Researcher: The target is YxiE, a universal stress protein from Bacillota, or possibly one domain of it. Its sequence is: MLCSKILVAYDGSDLSERSLEKAIEIAQMNAAIEMDILYTVDIPRTPYIVEDAFNSMQASMHQHGDDILAEAKAKLSSIENTFRFFKTEGQASQVILEHAEQHGCDLIVMGSRGLSGVKELLGSVSHHVVQYSSIPVFIVK

The binder is a nanobody, numbered sequentially along the chain, and it starts as: QVQLVESGGGLVQAGGSLRLSCAASGSIRYIFMRGWYRQAPGKQRELVAAILVNGEKFYADSVKGRFTLSRDNAKNTVYLQMNSLKPEDTAVYYCNVFSRGQYWGQGTQVTVSS

In silico complex, binder last:
């Protein structure tokens, strides 16, 4: 069996959508494969923002994460595999690596780039995950 | 990559007006907040005005009633209308966009003379 528990890094970008589709294809090979769908809320530490604006921005970021995970849930509604949804605050690459370890994931599926759209082959998050992961990483282009 | 292009700075007499513009280019899919910061020599950078994705606006107390932030989503641009300018408004003004990361413009100088 290729894997038993897939971690899907999902951020609502076109690449993360294709990543979810690929993870579904893998999971459908065996109904016993589980999926963790992870959205990272990366809140900046900016010392110059007033508290009210920061709190409002933070709430908007969390609501956005909820909306994104709801979209992913809709795509998984017809799939017989077990899946779980996570919204976790922190730096994306660190959150992904820590989640995989803490939850016993044995495959990470993620896009080569996130929402930034950089021209490089790998974005900073995927580059860091590939470099430091102790488990296979499936990069979707 | 995200690129922020500021315009509208310059030298103006006290009591005058300026309109700053900040156009964003590149792939910015989810903007949670955008606005303007300023930094005078020897001072900390401070928030001047910000607008959230839901339209909620915030202003520094020192500029309330004089500055107005607006946006044009079709042009992916925010504007800062600065009226009744004072010498203490003299600073470098930085455009800021918060998305999945934080992006800054290069800054535009605003100088308010006596």
């Amino acid at each position: 069996m290729l894997c038993s528990k897939i971690l899907v890094a999902y951020d609502g970008s076109d690449l993360s959508e294709r990543s979810l589709e690929k993870a579904i294809e893998i999971a459908q090979m065996n109904a016993a494969i589980e999926m963790d769908i992870l959205y990272t809320v990366d809140i900046p530490r900016t010392p110059y923002i007033v508290e009210d604006a920061f709190n409002s921005m933070q709430a908007s970021m969390h609501q956005h994460g909820d909306d994104i995970l709801a979209e992913a849930k809709a795509k998984l509604s017809s799939i017989e595999n077990t899946f779980r949804f996570f919204k976790t605050e922190g730096q994306a690459s660190q959150v992904i690596l820590e989640h995989a370890e803490q939850h016993g994931c044995d495959l990470i599926v993620m896009g080569s780039r996130g929402l930034s759209g950089v021209k490089e082959l790998l974005g900073s998050v995927s580059h860091h995950v590939v470099q430091y992961s102790s488990i296979p990483v499936f990069i979707v282009k | 990559q995200v690129q922020l292009v500021e315009s509208g700075g310059g030298l103006v007499q006290a009591g005058g007006s300026l309109r700053l513009s900040c156009a964003a280019s590149g792939s910015i899919r989810y903007i949670f907040m955008r606005g303007w910061y300023r930094q005078a020599p020897g001072k900390q950078r401070e928030l001047v005005a910000a607008i959230l994705v839901n339209g909620e606006k915030f202003y520094a107390d020192s500029v309330k009633g004089r500055f107005t932030l607006s946006r044009d989503n079709a042009k992916n641009t925010v504007y800062l209308q600065m009226n009744s300018l004072k010498p203490e408004d003299t600073a470098v003004y930085y455009c800021n966009v918060f998305s999945r990361g934080q992006y800054w413009g290069q800054g535009t100088q605003v100088t308010v003379s006596s």

Where does it sit?

Modeller: Along the target's helix from Asp52 to Ile68, the preceding loop, and loops around Gly12 and Leu115. All structures and binding effects here are computed predictions, not measurements.

Researcher: What happens with p.Ser27Thr + p.Tyr30Ala + p.Phe32Leu in the nanobody's CDR1?

Modeller: It ranks worse, with no reliable placement. Originally Tyr30 lies against target His64, Ile68 and Leu115, and Phe32 against Met61 and His64, while Ser27 has no lasting contact. Removing both rings probably costs nonpolar surface.

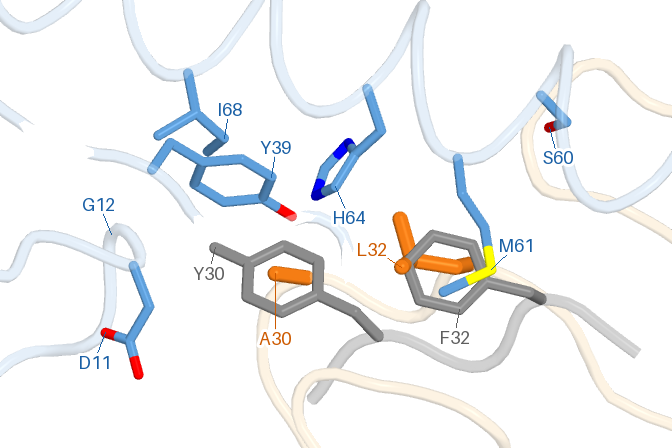
Nanobody p.Phe32Leu + p.Tyr30Ala near target Met61, His64 and Ile68, with old side chains gray, new ones orange and target residues blue. These views use one predicted model apiece and draw its polar contacts as dashes; the text goes by what most predictions agree on, which may be fewer bonds.

Researcher: And p.Phe98Val in CDR3?

Modeller: It outperforms the start in silico and becomes the current lead. Valine keeps phenylalanine's contacts with target Pro44 and Met57 but gives up Met61. A compact side chain may fit more easily between loop and helix.

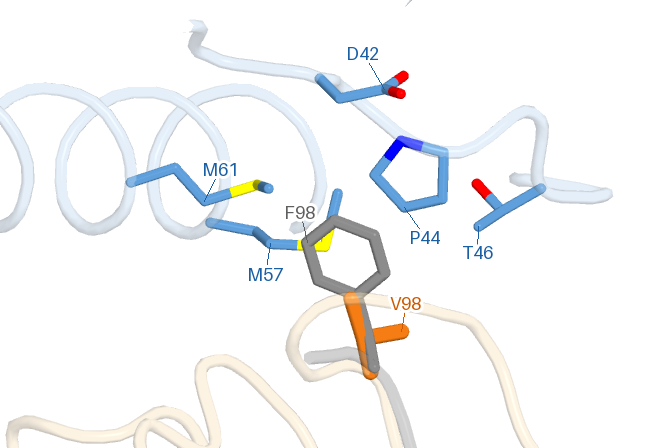
Replacement p.Phe98Val near target Pro44, Met57 and Met61.

Researcher: What about p.Leu52Phe + p.Val53Ile + p.Phe58Tyr in CDR2?

Modeller: The modelled interaction gets stronger, so all three carry forward. Phe52 adds target Ala53 to leucine's Ser56 and Met57. Ile53 rests on Ser60 and His64, where valine only grazes Ser60, and Tyr58 reaches Val50 as well as Ala53. Fuller coverage of the helix plausibly helps, though the credit is shared.

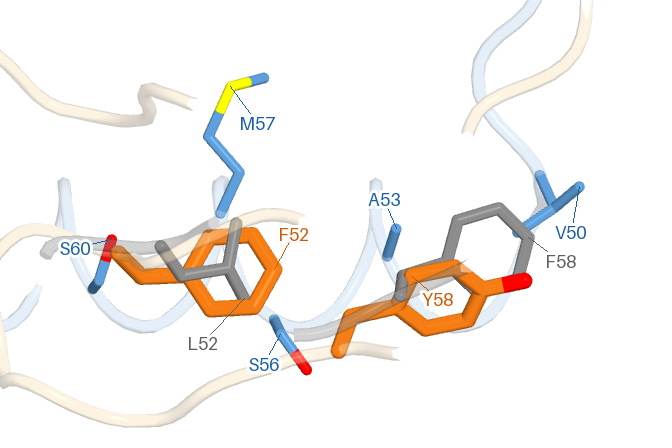
Replacements p.Leu52Phe + p.Phe58Tyr near target Val50, Ala53, Ser56 and Met57.

Researcher: How does p.Asn54Ala + p.Ser99Tyr fare?

Modeller: It is predicted to boost binding and takes the lead. Ala54 keeps asparagine's contact with target Ser60, adds a backbone hydrogen bond there and touches Gln63. In CDR3, Ser99 merely brushes Pro44, whereas Tyr99 hydrogen-bonds to the backbone of Leu115 and Ser116. Either replacement could be responsible.

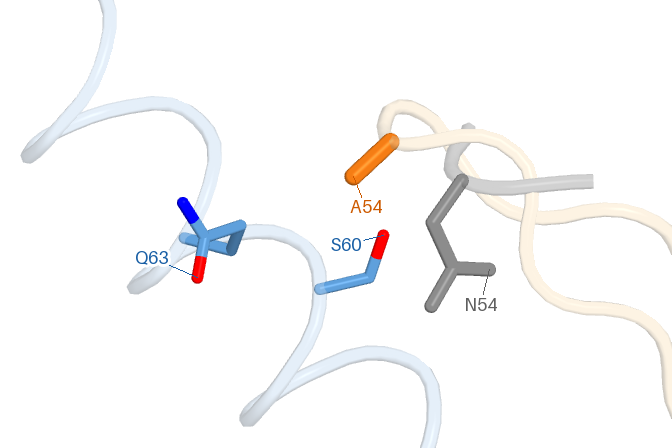
Replacement p.Asn54Ala near target Ser60 and Gln63.

Researcher: Next, p.Phe32Met + p.Ile53Thr + p.Tyr58Arg?

Modeller: It is far less likely to bind, by the model, which cannot settle on a placement. In the lead, Phe32 covers target Pro44, Met57, Met61 and Leu115, Ile53 meets Ser60, Met61 and His64, and Tyr58 covers Val50 and Ala53. Flexible or polar substitutes presumably suit these largely nonpolar patches poorly.

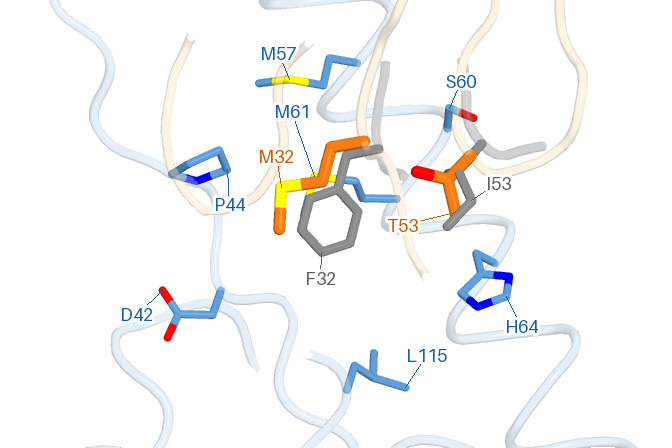
Replacements p.Phe32Met + p.Ile53Thr near target Pro44, Met57, Met61 and His64.

Researcher: And two lysines, p.Tyr30Lys + p.Glu56Lys?

Modeller: The modelled interaction gets much weaker. Tyr30's hydrogen bonds to the backbone of target Gly12 and Ser13 give way to a lysine lying against His64. Nanobody residue 56 shifts its hydrogen bond from Ser60 to the target's Ser56, and Ile53 loses its backbone bond to Ser60. CDR2 may be slipping along the helix.

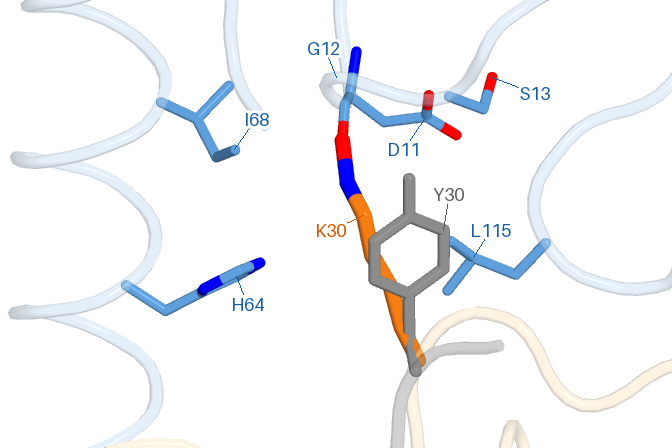
Replacement p.Tyr30Lys near target Gly12, Ser13, His64 and Leu115.

Researcher: What does p.Tyr30Thr + p.Ile53Leu + p.Val98Leu do?

Modeller: It underperforms the lead in silico. Thr30 retains none of tyrosine's contacts. Leu53 keeps the backbone bond to target Ser60 but no longer nestles against it. Leu98 gains Met57, while nanobody Met33 loses it, so the longer side chain may be displacing a neighbour.

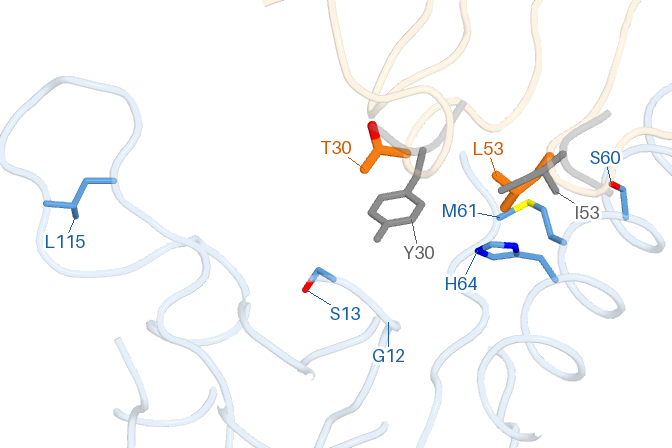
Replacements p.Ile53Leu + p.Tyr30Thr near target Ser13, Ser60, His64 and Leu115.

Researcher: How about p.Ile31Ala + p.Phe32Tyr + p.Gln102Ile?

Modeller: This variant ranks better and becomes the current lead. Residue 31 has no stable contact either way. Tyr32 stays on target Pro44, Met57 and Met61 but leaves Leu115. In CDR3, Ile102 leans on Pro47, replacing glutamine's hydrogen bond to that backbone. Framework contacts with Tyr48 and Ile49 appear, but Arg29's salt bridge to target Asp14 goes, so the contacts don't clearly explain the gain.

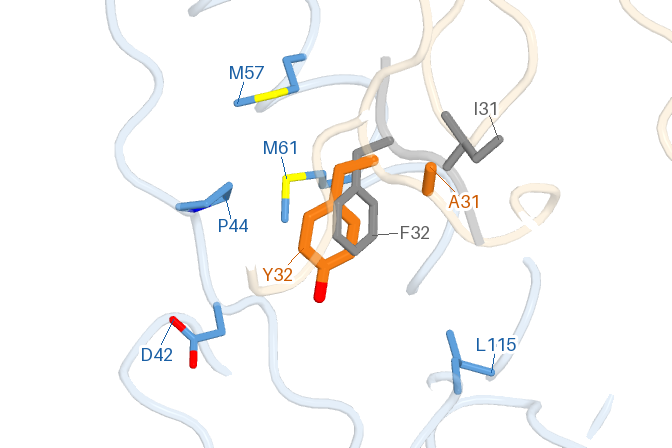
Replacements p.Phe32Tyr + p.Ile31Ala near target Pro44, Met57 and Met61.

Researcher: What comes of p.Tyr30Phe + p.Phe52Asn + p.Tyr58Asp?

Modeller: It ranks far worse, with no trustworthy pose. Residue 30, which meets target Leu115 in the lead, sheds only a hydroxyl. The likelier cause is swapping the CDR2 rings that cover Val50, Ala53 and Met57 for small polar groups, which are costly to bury.

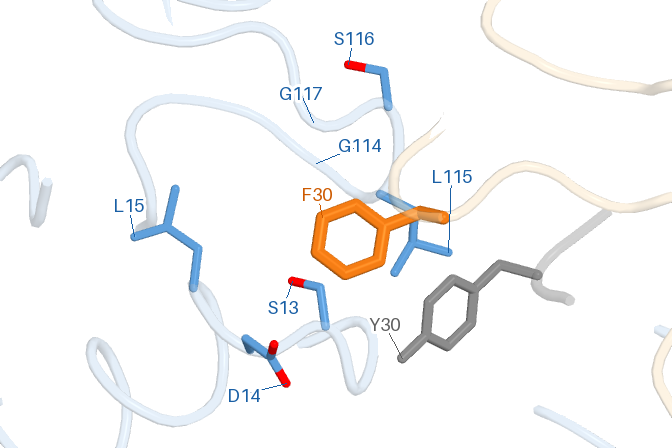
Replacement p.Tyr30Phe, overlaid on the lead's pose, near target Ser13 and Leu115.

Researcher: And p.Phe52His alone?

Modeller: That is predicted to diminish binding sharply, again leaving the placement uncertain. Phe52 spans target Ala53, Ser56, Met57 and Ser60. Histidine is also a ring, but smaller and more polar, suggesting that this spot needs a hydrophobic face.

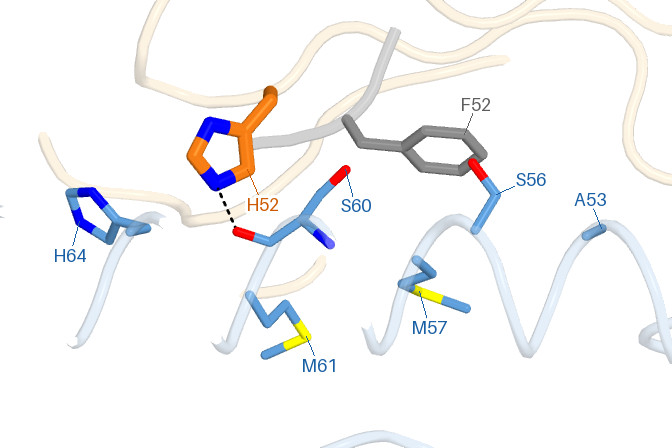
Replacement p.Phe52His near target Ala53, Ser56, Met57 and Ser60.

Researcher: What about p.Tyr32Trp + p.Arg100Met?

Modeller: The modelled interaction gets weaker. Trp32 keeps target Pro44 and Met61 but loses Met57, and Ile53 eases away from Ser60, so the larger ring may fit awkwardly. In CDR3, Arg100 only skims Val125, and methionine finds no lasting partner.

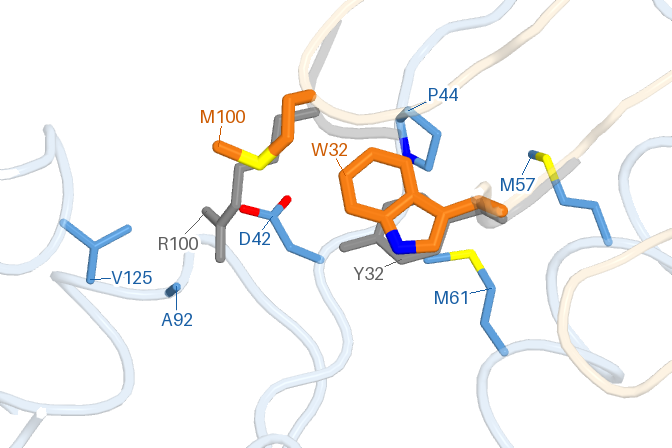
Replacements p.Tyr32Trp + p.Arg100Met near target Pro44, Met57, Met61 and Val125.

Researcher: Then p.Tyr32Ile + p.Glu56Val + p.Tyr58Ser?

Modeller: It is less likely to bind, by the model. Ile32 touches the same target residues as tyrosine. Val56, however, cannot make glutamate's hydrogen bond to Ser60, and Ser58 abandons Val50 and scarcely reaches Ala53. The lost ring at 58 is a plausible cause, though not isolated.

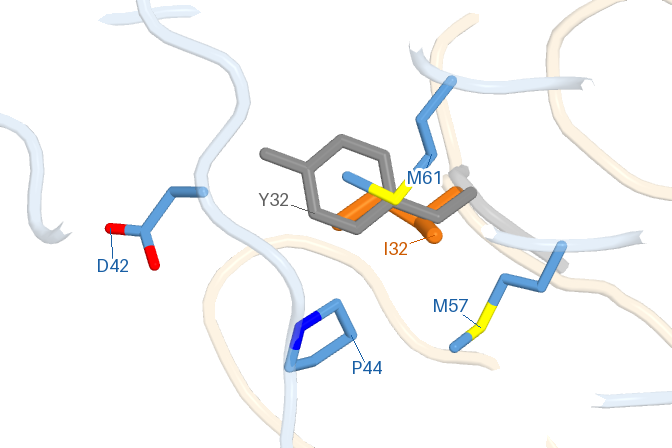
Replacement p.Tyr32Ile near target Pro44, Met57 and Met61.

Researcher: How does p.Tyr32Gln + p.Ala54Tyr + p.Gly55Thr compare?

Modeller: It underperforms badly in silico. Gln32 loses target Pro44. Tyr54 gains hydrogen bonds to His64 and Asp67 but forfeits alanine's backbone bond to Ser60. Thr55 loses glycine's faint touch on Ser60, and Phe52 leaves it too. Added bulk may lift CDR2 off that part of the helix.

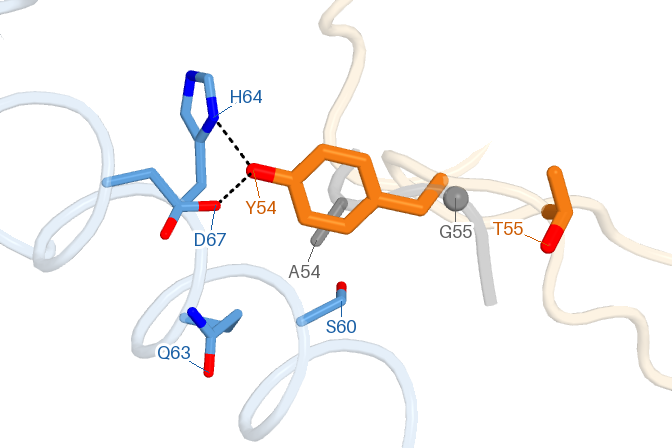
Replacements p.Ala54Tyr + p.Gly55Thr near target Ser60, Gln63, His64 and Asp67.

Researcher: And p.Met33Leu + p.Glu56Gln + p.Val98Ile?

Modeller: It ranks about the same, so the lead stays. Leu33 keeps target Met57 but drops Ile49, while Ile98 adds Thr46 to Pro44. Gln56 preserves the hydrogen bond to Ser60, suggesting that a negative charge is unnecessary there.

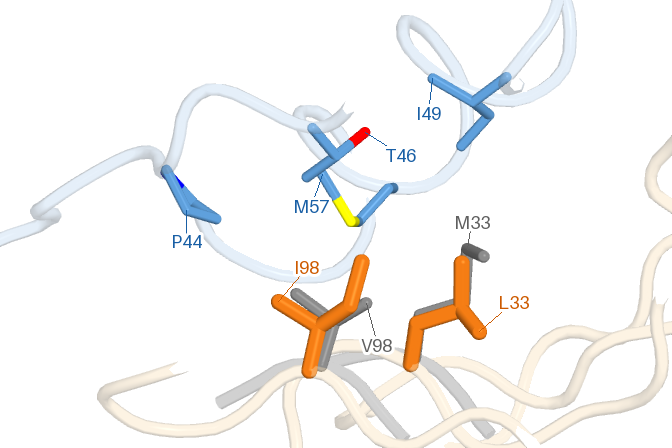
Replacements p.Met33Leu + p.Val98Ile near target Pro44, Thr46, Ile49 and Met57.

Researcher: What of p.Tyr30Asn + p.Glu56Thr + p.Ile102Glu?

Modeller: Predicted binding is essentially unchanged, and the lead stands. Asn30 lets go of target Leu115, and Thr56 of Ser60. Glu102 trades Pro47 for Thr46, Tyr48 and Ile49, hydrogen-bonding to the Tyr48 backbone. Gains on this loop may offset the losses.

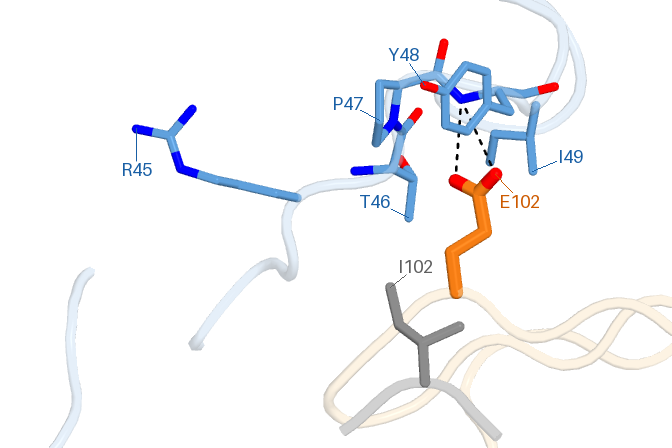
Replacement p.Ile102Glu near target Thr46, Pro47, Tyr48 and Ile49.

Researcher: How about p.Tyr30Arg + p.Tyr99Thr?

Modeller: It outperforms the lead in silico and replaces it. Arg30 exchanges tyrosine's contact with target Leu115 for a hydrogen bond to the Gly12 backbone, a good match for arginine's long reach and donor groups. Thr99 gives up Leu115 and Ser116 and just brushes Pro44. With those losses, the contacts only partly explain the result.

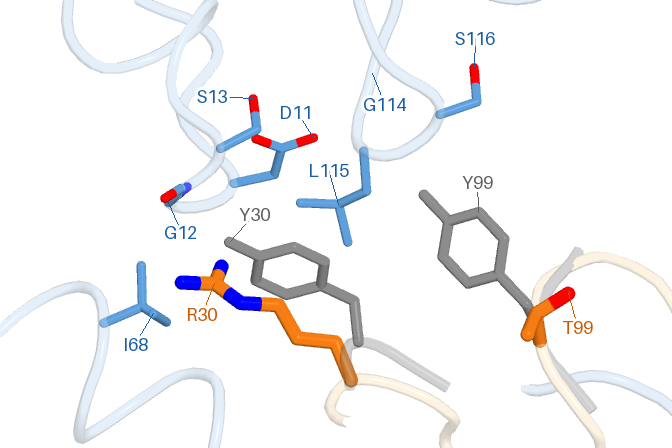
Replacements p.Tyr30Arg + p.Tyr99Thr near target Gly12, Leu115 and Ser116.

Researcher: And p.Val98Phe + p.Arg100Gly?

Modeller: It ranks worse. Phe98 adds target Thr46 and Met57 to valine's Pro44, but Gly100 loses the hydrogen bond arginine now makes to Ser124. Either could matter, though valine's earlier advantage suggests the ring is again a poorer fit.

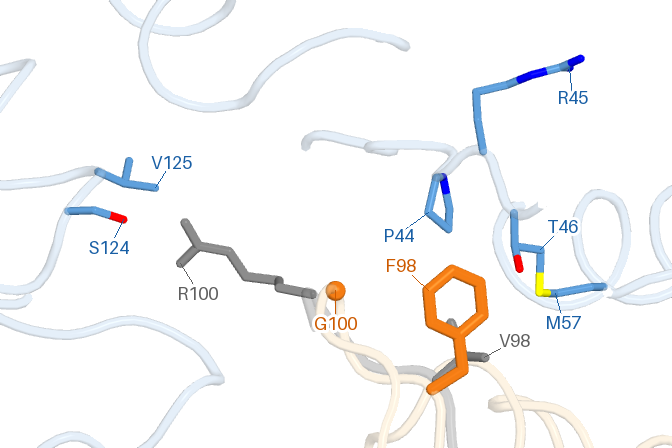
Replacements p.Val98Phe + p.Arg100Gly near target Pro44, Thr46, Met57 and Ser124.

Researcher: Which design comes out best overall?

Modeller: The lead that gains Arg30 and Thr99. It ranks far better than the start, with a confidently predicted interface, and reads: QVQLVESGGGLVQAGGSLRLSCAASGSIRRAYMRGWYRQAPGKQRELVAAIFIAGEKYYADSVKGRFTLSRDNAKNTVYLQMNSLKPEDTAVYYCNVVTRGIYWGQGTQVTVSS

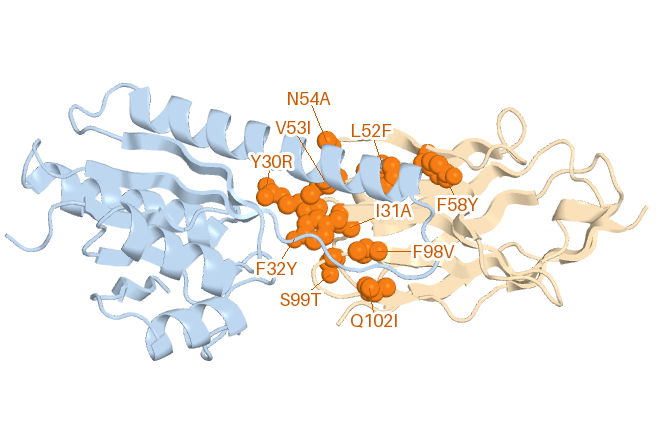
The whole final complex, with the target pale blue, the nanobody pale orange and side chains differing from the start as orange spheres.

Researcher: So what does this target want from a binder?

Modeller: The predictions favor hydrophobic coverage of its helix: nanobody Phe52 over target Ala53 and Met57, Ile53 against Met61 and His64, and Tyr58 by Ala53. A small Ala54 accompanies backbone hydrogen bonds to Ser60. Toward the target's loop, they favor Tyr32 between Pro44 and Met61, a compact branched residue at 98, Met33 or leucine on Met57, and framework contact with Tyr48. At the edges, Arg30 and Arg100 supply hydrogen bonds, while positions 56 and 102 appear more tolerant.

The clearest things to avoid, by the model, are a polar residue at 52 and phenylalanine at 98. Variants that remove the ring at 32 or 58, enlarge 32 or 54, or replace Arg100 also rank worse, though always alongside other replacements.